The target was subtilisin inhibitor-like protein 12 from Streptomyces hygroscopicus.

Target sequence: SLYPASALVLTVGHGADAATAEVQRAVTLSCRPTPTGTHPAPAQACAELHSVGGALGLLRTGAEPGRMCTKEWRPITVTAEGVWDGRRVSYEHTFANNCFKNAAPTTVFEF

Starting antibody Fv, with heavy (HC) and light (LC) chains each numbered sequentially: VH: EVQLVESGAEVKKPGSSVKVSCKASGGSSSNITISWVRQAPGQGLEWMGRINISSGTARYAQKFQGRVTITADESTSTAYMELSSLRSEDTAVYYCARPSERLSYFTLAYWGQGTTVTVSS VL: QSALTQPASVSGSLGQSVTISCTGTSSDVKDLLFVSWYQQHPGKAPNLMIYDTTRASGVSNRFSGSKSGNTASLTISGLQAEDEADYYCSSAYRFRYIVFGGGTKLTVL

Here is the predicted structure of the unmutated complex.
């Protein structure tokens, strides 16, 4: 039988929100029927997304304990657009700077 | 054919830092991820962290957070691992390793020859 | 305490089979995602043998990997002298880190 599509375009950009950020990197990620796309680790990213049922708001974006970052405002905005199990996904999150992005547990935006 | 070549052996005093390099050649040059794995004498393998050479995005094992810095120079396809505040228990062979194209970050298909770092007074 | 448990040593006679286990000890290695097996001879870098249940390129079909629940297994059939080495499993840890088992020394009798 057919399964609904799970395919996303993911971006990382400089800026405070999705509308104004200058996109630095963009990848495709397809998780059905098998992980593929231009993401550097599609299988890993898909496994994390499956663990949260495609609910990107449940991805862990807060800095892990013991990580120290300055509060300098040089925002990095990440986005996800597409479909998951046939439902539209539109997600964005803004980190105060690159240190906070690198301190976040999620690997979905590790590109 | 993919090849990873590491810098030479180092002897360091406690409290100092060491920086080991890993030059990648062969295979696809885009979206290369390099992991660092160490092995103390008579001990097992221990993952330290990884870096995407193109984006500079690095990720560190919790044990080494705060003491390890992994960087890259995309133009030379070279990754660097710097470990600070060295102690005698940091004496180990330090390997760089990478996945084959399109495998996960967790599957390390190619390994460097290893760099011996000795920490002694 | 290690997140992946392997026996410290196993042994087998020439021509026989041995199995080395790798067991996850916590939810941080749930389902042994991306389990891999490495062979390491003394003084050499590790060599990838198995990823999940697939043999790496150039690896003899005497080596096979399997996984059930929280345990992965490496089976070596038709033991030969050159199989005497240390064997490590690895897995994803919390989806983003790599963790290795403690290693198993295989002795060929």
């Amino acid at each position: 039988s057919l399964y609904p599509a799970s395919a996303l375009v993911l971006t990382v950009g400089h800026g405070a929100d999705a509308a104004t950020a200058e996109v630095q990197r963009a990848v495709t990620l397809s998780c059905r029927p098998t992980p593929t796309g231009t993401h550097p680790a599609p299988a890993q990213a898909c496994a994390e997304l499956h663990s949260v049922g495609g609910a990107l708001g449940l991805l862990r974006t807060g800095a892990e304990p013991g990580r120290m970052c300055t509060k300098e405002w040089r925002p990095i905005t990440v986005t996800a657009e597409g479909v998951w199990d046939g439902r539209r996904v539109s997600y964005e999150h803004t980190f105060a700077n690159n240190c906070f992005k690198n301190a976040a547990p999620t690997t979905v935006f590790e590109f | 054919e993919v090849q990873l070549v590491e810098s030479g052996a180092e002897v360091k005093k406690p409290g100092s830092s060491v920086k080991v390099s890993c030059k990648a050649s062969g295979g696809s040059s885009s979206n290369i991820t390099i992991s660092w794995v160490r092995q103390a004498p008579g001990q097992g393998l221990e993952w330290m962290g990884r870096i995407n050479i193109s984006s500079g995005t690095a990720r560190y094992a919790q044990k080494f957070q705060g003491r390890v810095t992994i960087t890259a120079d995309e133009s030379t396809s070279t990754a660097y691992m710097e470990l600070s505040s060295l102690r005698s228990e940091d004496t180990a062979v330090y390997y760089c390793a990478r996945p084959s194209e399109r495998l996960s970050y967790f599957t390390l298909a190619y390994w460097g020859q290893g760099t011996t770092v000795t920490v002694s007074s | 305490q290690s997140a992946l448990t392997q026996p410290a040593s196993v042994s087998g006679s020439l021509g026989q089979s041995v199995t080395i286990s790798c067991t996850g000890t916590s939810s941080d290695v749930k389902d042994l995602l991306f389990v891999s097996w490495y062979q390491q001879h003394p003084g050499k870098a590790p060599n990838l043998m198995i990823y999940d249940t697939t043999r790496a390129s150039g690896v003899s079909n005497r080596f096979s990997g399997s996984k059930s629940g929280n345990t992965a297994s490496l089976t070596i059939s038709g033991l030969q002298a050159e199989d005497e080495a240390d064997y490590y499993c690895s897995s994803a840890y919390r989806f983003r880190y790599i963790v290795f088992g403690g290693g198993t020394k295989l002795t060929v009798l």

All structures and binding effects described here were computed by a model, and none was measured.

## Design 1: HC A58T

HC Ala58, in CDR-H2, only grazed target Asn102. Threonine was predicted to improve binding and was kept. It lay lightly against target Arg67 and Asn102, while neighboring HC Thr57 gained a hydrogen bond to the backbone of target Phe111. The benefit may therefore have come from better seating of the loop.

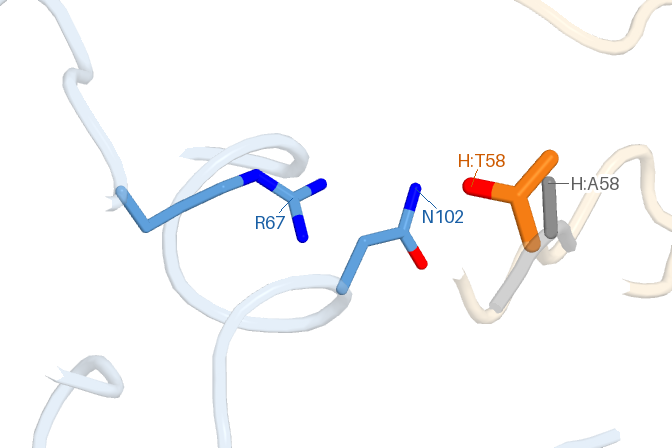
HC A58T near target Arg67 and Asn102, with the old side chain gray, the new one orange and target residues blue. Each close-up shows one of several predicted models, with close polar atoms joined by dashes; only those that persist from model to model count as bonds in the text.

## Design 2: HC T57I + HC Y105R + LC F95G

HC Thr57 touched target Glu110 and bonded to the Phe111 backbone. HC Tyr105, in CDR-H3, rested against target Ala41, Gln44 and Glu110, and LC Phe95, in CDR-L3, covered the target helix at Ala47, Glu48 and Ser51. Predicted affinity fell sharply, and the antibody could not be placed reliably. Losing aromatic packing was a plausible cause, although no substitution could be singled out.

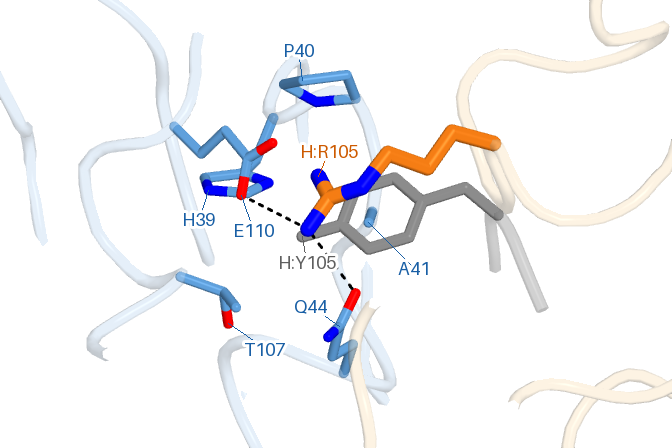
HC Y105R with target His39, Pro40, Ala41, Gln44, Thr107 and Glu110.

## Design 3: HC L103G + HC F106Y + LC R96G

In CDR-H3, HC Leu103 brushed target Pro40 and HC Phe106 leaned on target Gln44. LC Arg96, in CDR-L3, touched target Pro105 and formed a salt bridge with Glu64, but sat near the like-charged Arg60. The combination was predicted to stabilize the complex and became the best design so far.

HC Tyr106 added a hydrogen bond to target Gln44, while both glycines made only faint contact. That bond, relief of charge repulsion or greater backbone freedom could each have contributed.

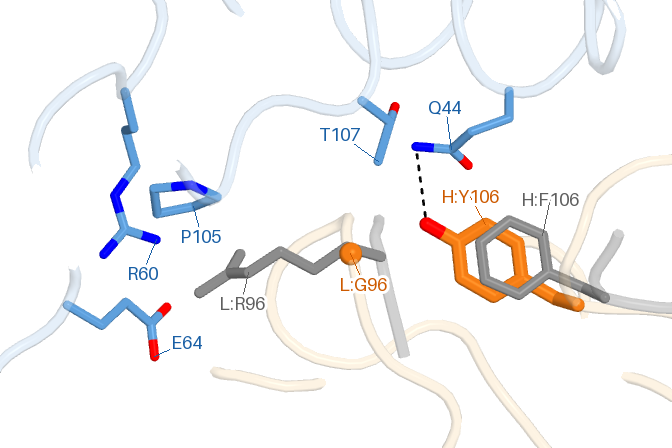
LC R96G and HC F106Y with target Gln44, Arg60, Glu64, Pro105 and Thr107.

## Design 4: HC N31Q + HC T58S + LC R94W

HC Asn31, in CDR-H1, skimmed target Thr38 and Pro40, and HC Thr58 just reached target Asn102. LC Arg94, in CDR-L3, now held a salt bridge with target Glu64, close to Arg60. This design was expected to be a much weaker binder than design 3.

HC Gln31 settled against target Pro40, HC Ser58 stayed peripheral and LC Trp94 lay on target Arg60. The salt bridge disappeared, as did the contacts of HC Thr57 with target Glu110 and Phe111. The new packing apparently could not offset those losses.

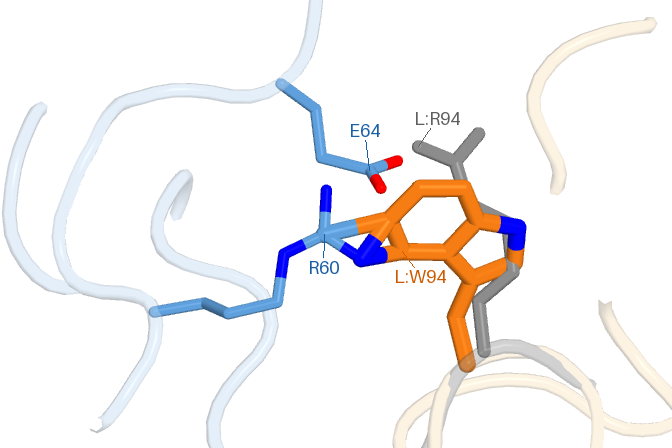
LC R94W with target Arg60 and Glu64.

## Design 5: HC T57I + HC Y105R + LC Y97R

HC Thr57 engaged target Glu110 and Phe111, HC Tyr105 contacted target Ala41, Gln44 and Glu110, and LC Tyr97, in CDR-L3, lay against target Glu64. Replacing them was predicted to impair binding severely, leaving no dependable binding orientation. The HC substitutions were shared with design 2, which cast suspicion on that pair without separating its members.

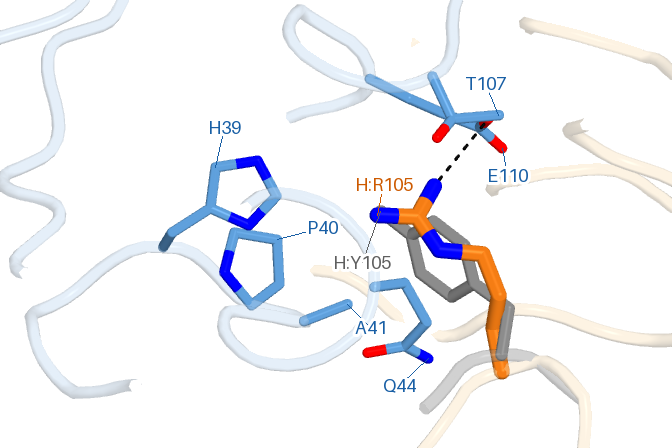
HC Y105R with target His39, Pro40, Ala41, Gln44, Thr107 and Glu110.

## Design 6: HC R50N + HC T58Y

HC Arg50, in CDR-H2, formed a salt bridge with target Glu110, whereas HC Thr58 hardly met target Asn102. The pair was predicted to destabilize the complex greatly, and the modelled arrangement was uncertain. Neutral asparagine could not preserve the charge pair, and the bulky tyrosine may also have disturbed the loop.

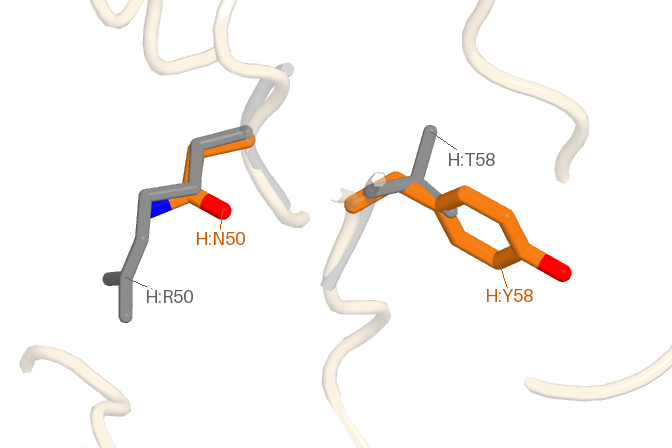
HC R50N and HC T58Y, with the old binder laid onto the new pose and no target residue close enough to draw.

## Design 7: HC N31A + LC Y97D

HC Asn31 made glancing contact with target Thr38 and Pro40, and LC Tyr97 rested on target Glu64. Predicted affinity rose, and this replaced design 3 as the best design so far.

LC Asp97 formed a salt bridge with target Arg67, while HC Ala31 had no persistent partner. Framework residues HC Gln62 and Gln65 gained contacts with target Gly66 and Met68, respectively, though some packing was lost elsewhere. Better charge matching along this target loop was a reasonable explanation, but neither substitution was tested alone.

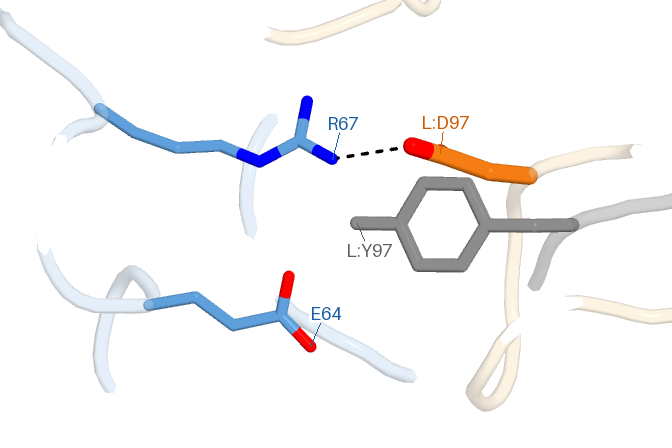
LC Y97D with target Glu64 and Arg67.

## Design 8: HC Y105L

HC Tyr105 spanned target Pro40, Ala41, Gln44 and Glu110, and hydrogen-bonded to the Glu110 backbone. Leucine was predicted to weaken binding greatly. It kept the contacts with target Ala41 and Gln44 but not those with Pro40 or Glu110, and HC Arg59 lost its salt bridge to target Glu110. Hydrophobicity alone seemed insufficient here without tyrosine's reach and hydroxyl group.

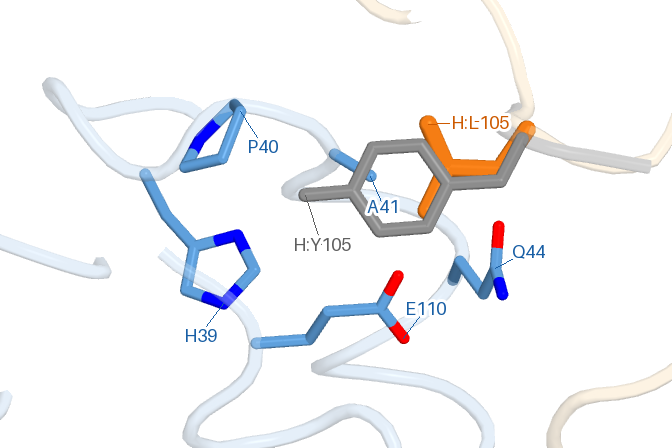
HC Y105L with target His39, Pro40, Ala41, Gln44 and Glu110.

## Design 9: HC T57I + HC Y105G

HC Thr57 hydrogen-bonded to target Arg25 and the Phe111 backbone, while HC Tyr105 linked the target's Pro40 region to Glu110. A far weaker binder was expected from this pair, and no trustworthy pose emerged. Isoleucine lacked threonine's hydroxyl and glycine removed the whole ring, so either loss could have mattered.

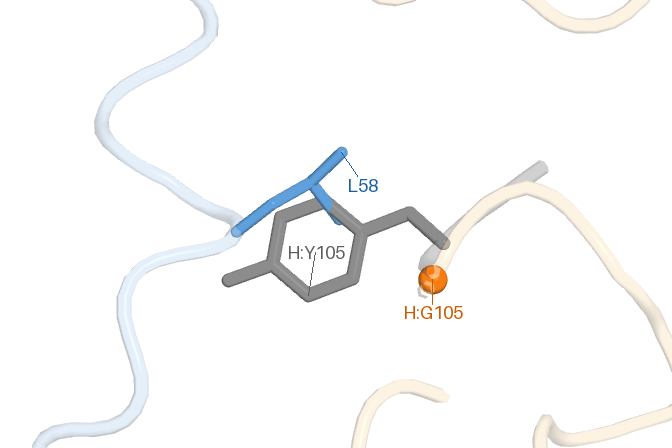
HC Y105G with target Leu58, with the old binder laid onto the new pose.

## Design 10: HC G103L + LC R94N + LC F95G

HC Gly103 had no lasting target contact, and LC Arg94 paired with target Glu64. LC Phe95 touched target Glu48 and shared a backbone hydrogen bond with target Thr106. Predicted affinity fell steeply, and the model could not settle on a placement. Removing a charge pair and a ring together may have loosened CDR-L3, though the restored leucine could also have interfered.

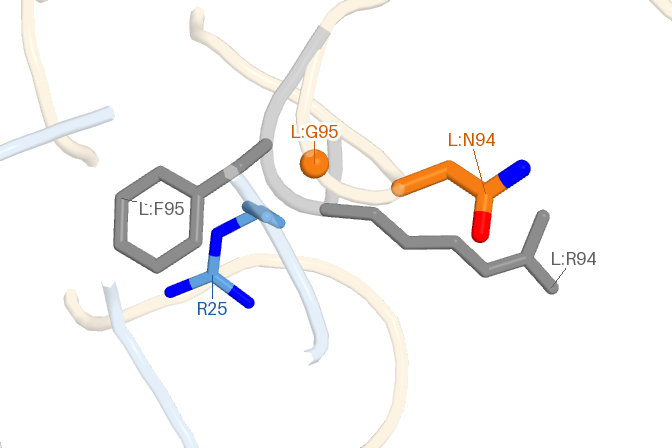
LC F95G and LC R94N with target Arg25, with the old binder laid onto the new pose.

## Design 11: HC Y105G

This substitution removed only the HC Tyr105 side chain, which lay against target Pro40, Ala41, Gln44 and Glu110. It was predicted to destabilize the complex severely, again with no reliable pose. Losing tyrosine was thus enough to produce an outcome like that of design 9, supporting its role as an anchor and leaving the effect of HC T57I unresolved.

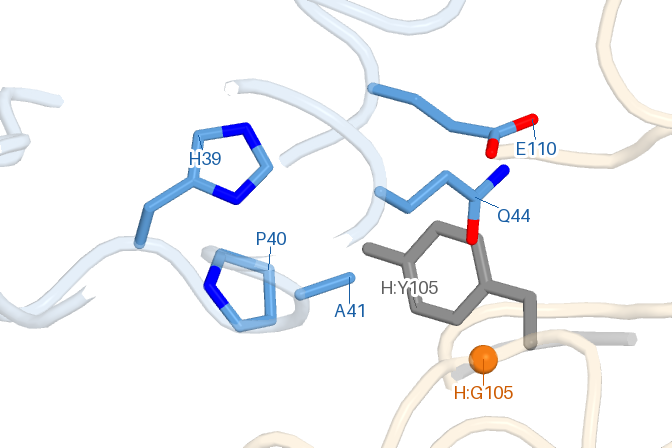
HC Y105G with target His39, Pro40, Ala41, Gln44 and Glu110.

## Design 12: HC S104T

HC Ser104, in CDR-H3, lightly contacted target Gln44. With threonine, predicted affinity was essentially unchanged, so serine stayed. Threonine fitted more closely against target Gln44, but HC Tyr105 lost its packing with target Pro40. Small gains and losses across the interface appeared to cancel.

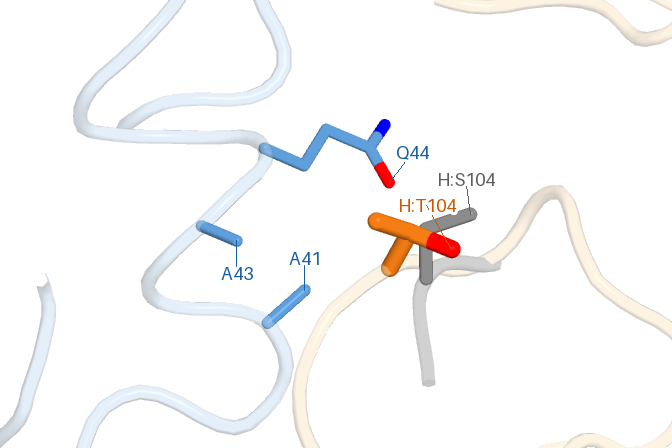
HC S104T with target Ala41, Ala43 and Gln44.

## Design 13: HC Y106L

HC Tyr106 rested against target Gln44. Leucine was expected to bind about equally well and was not adopted. It maintained that contact while the antibody shifted and hydrogen bonds around CDR-H2 rearranged. This suggested that an aromatic ring was dispensable here, unlike at HC position 105.

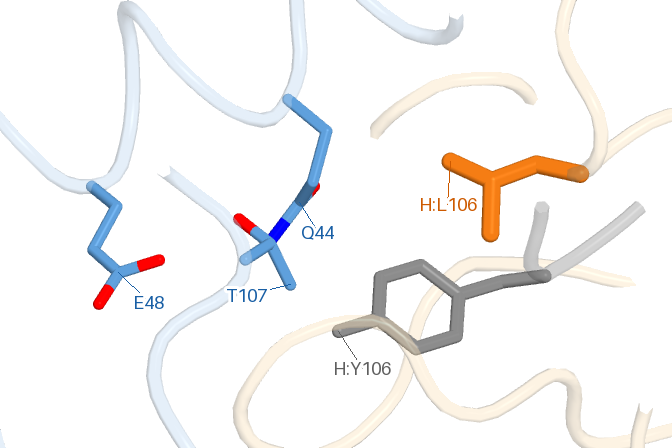
HC Y106L with target Gln44, Glu48 and Thr107.

## Design 14: LC R94N

LC Arg94 formed a salt bridge with target Glu64 while lying near the positive target Arg67. Asparagine was predicted to impair binding. It still touched target Glu64, but the salt bridge was gone, and LC Phe95 lost its backbone bond to target Thr106. Arginine's attraction to the glutamate probably outweighed the nearby repulsion.

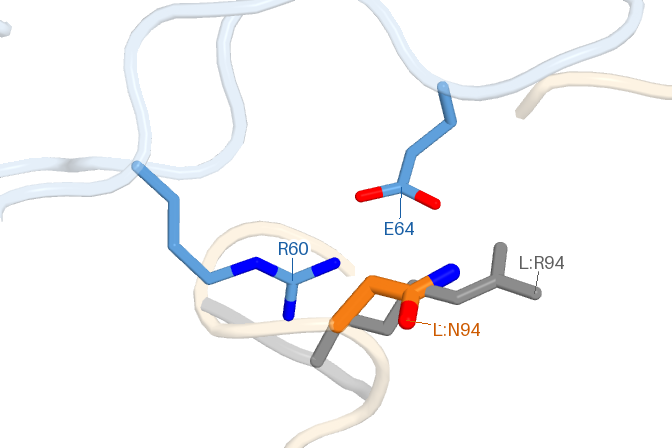
LC R94N with target Arg60 and Glu64.

## Design 15: HC A31N + HC Y105L + LC D97R

HC Ala31 had no regular partner, HC Tyr105 contacted target Pro40, Ala41, Gln44 and Glu110, and LC Asp97 paired with target Arg67. Together the substitutions were predicted to weaken binding greatly.

HC Asn31 engaged target Thr38 and Pro40, and LC Arg97 paired with target Glu64 instead, while several HC framework contacts vanished. HC Leu105 again fell short of target Glu110. Given design 8, leucine could have explained the decline, so the cost of the charge reversal remained unknown.

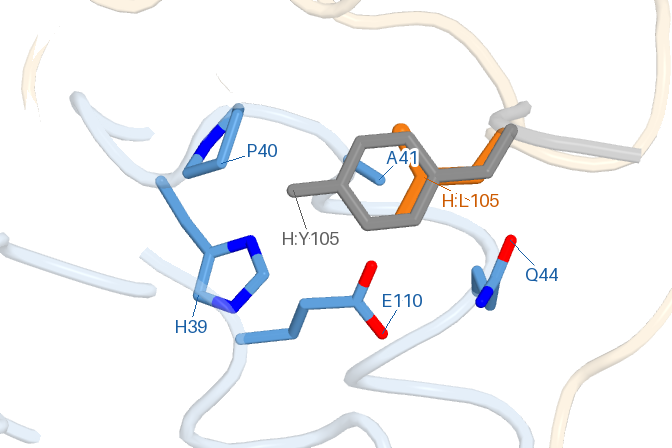
HC Y105L with target His39, Pro40, Ala41, Gln44 and Glu110.

## Design 16: HC S104Q

HC Ser104 had only marginal contact with target Gln44. Predicted affinity fell with glutamine, which merely brushed target Ala41 and Gln44. HC Tyr105 lost its packing with target Pro40, and HC Arg59 came near the like-charged target Arg67. The longer side chain may have nudged the interface, but the contacts gave no clear cause.

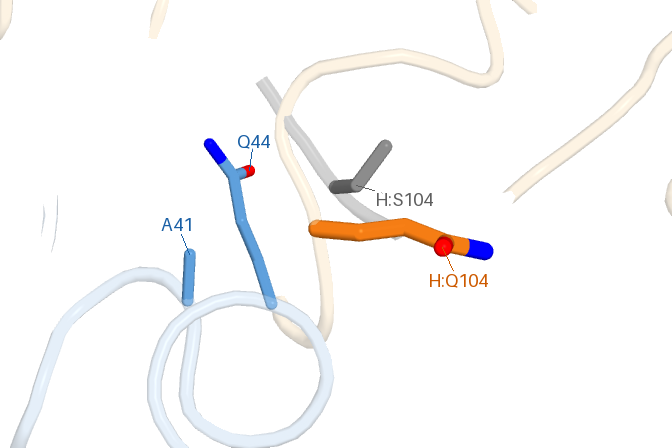
HC S104Q with target Ala41 and Gln44.

## Design 17: HC Y106S

HC Tyr106 lay alongside target Gln44. Serine was predicted to strengthen binding slightly over design 7 and was kept. It scarcely reached target Gln44, but LC Phe34 regained packing with target Ala43 and HC Gln65 hydrogen-bonded to target Arg67, while a few other contacts lapsed. A small residue may have let its neighbors settle better.

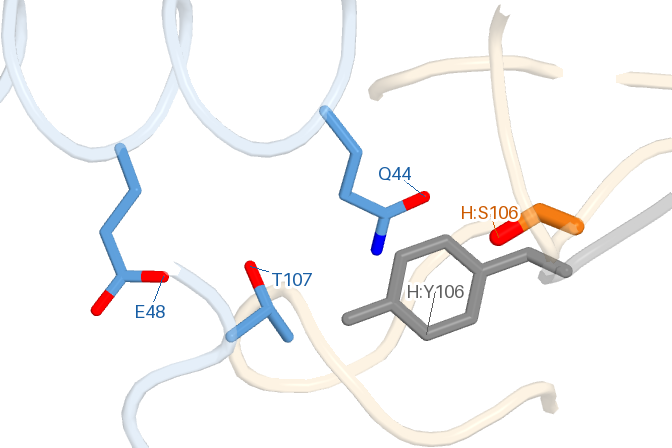
HC Y106S with target Gln44, Glu48 and Thr107.

## The overall best design and what the predictions favored

Design 17 was the overall best and was expected to be a far stronger binder than the starting antibody, with a confidently modelled interface. Relative to the start, it carried HC N31A + HC A58T + HC L103G + HC F106S + LC R96G + LC Y97D.

Final sequence: VH: EVQLVESGAEVKKPGSSVKVSCKASGGSSSAITISWVRQAPGQGLEWMGRINISSGTTRYAQKFQGRVTITADESTSTAYMELSSLRSEDTAVYYCARPSERGSYSTLAYWGQGTTVTVSS VL: QSALTQPASVSGSLGQSVTISCTGTSSDVKDLLFVSWYQQHPGKAPNLMIYDTTRASGVSNRFSGSKSGNTASLTISGLQAEDEADYYCSSAYRFGDIVFGGGTKLTVL

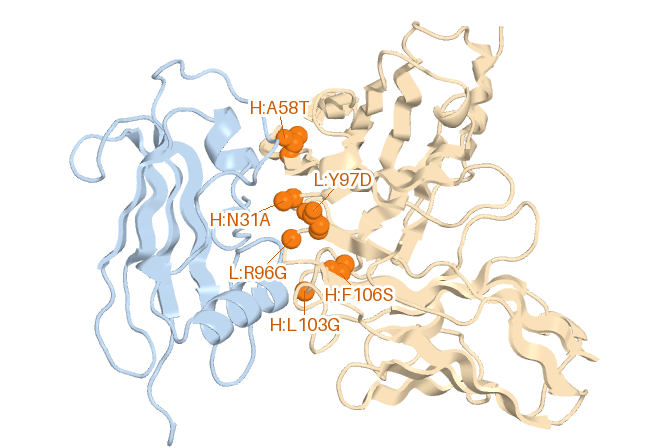
The whole final complex, with the target pale blue, the binder pale orange and side chains that differ from the start as orange spheres.

Most clearly, the predictions favored tyrosine at HC 105, linking target Ala41 and Gln44 to Glu110. Positive HC Arg50 and Arg59 paired with that same glutamate, and HC Thr57 bonded to the adjacent target backbone, although none of these was varied alone. Threonine was preferred to alanine at HC 58.

Around the tyrosine, small residues sufficed. In the final model, HC Gly103 bonded to the backbone of target Ala43 and Gln44, HC Ser104 bonded to target Gln44, and HC 106 needed no ring. LC Phe34 and Phe95 supplied aromatic cover for the target helix from Ala43 to Ser51.

The target loop bearing Arg60, Glu64 and Arg67 appeared to reward carefully placed charge, especially arginine at LC 94 facing target Glu64. Glycine at LC 96 and aspartate at LC 97 were favored only within combinations, and the aspartate's salt bridge was not evident in the final model.

The predictions argued against leucine or glycine at HC 105, glutamine at HC 104 and removal of the positive charge at LC 94. Replacing HC Arg50, HC Thr57 or LC Phe95 also looked risky, though that evidence came only from combined substitutions.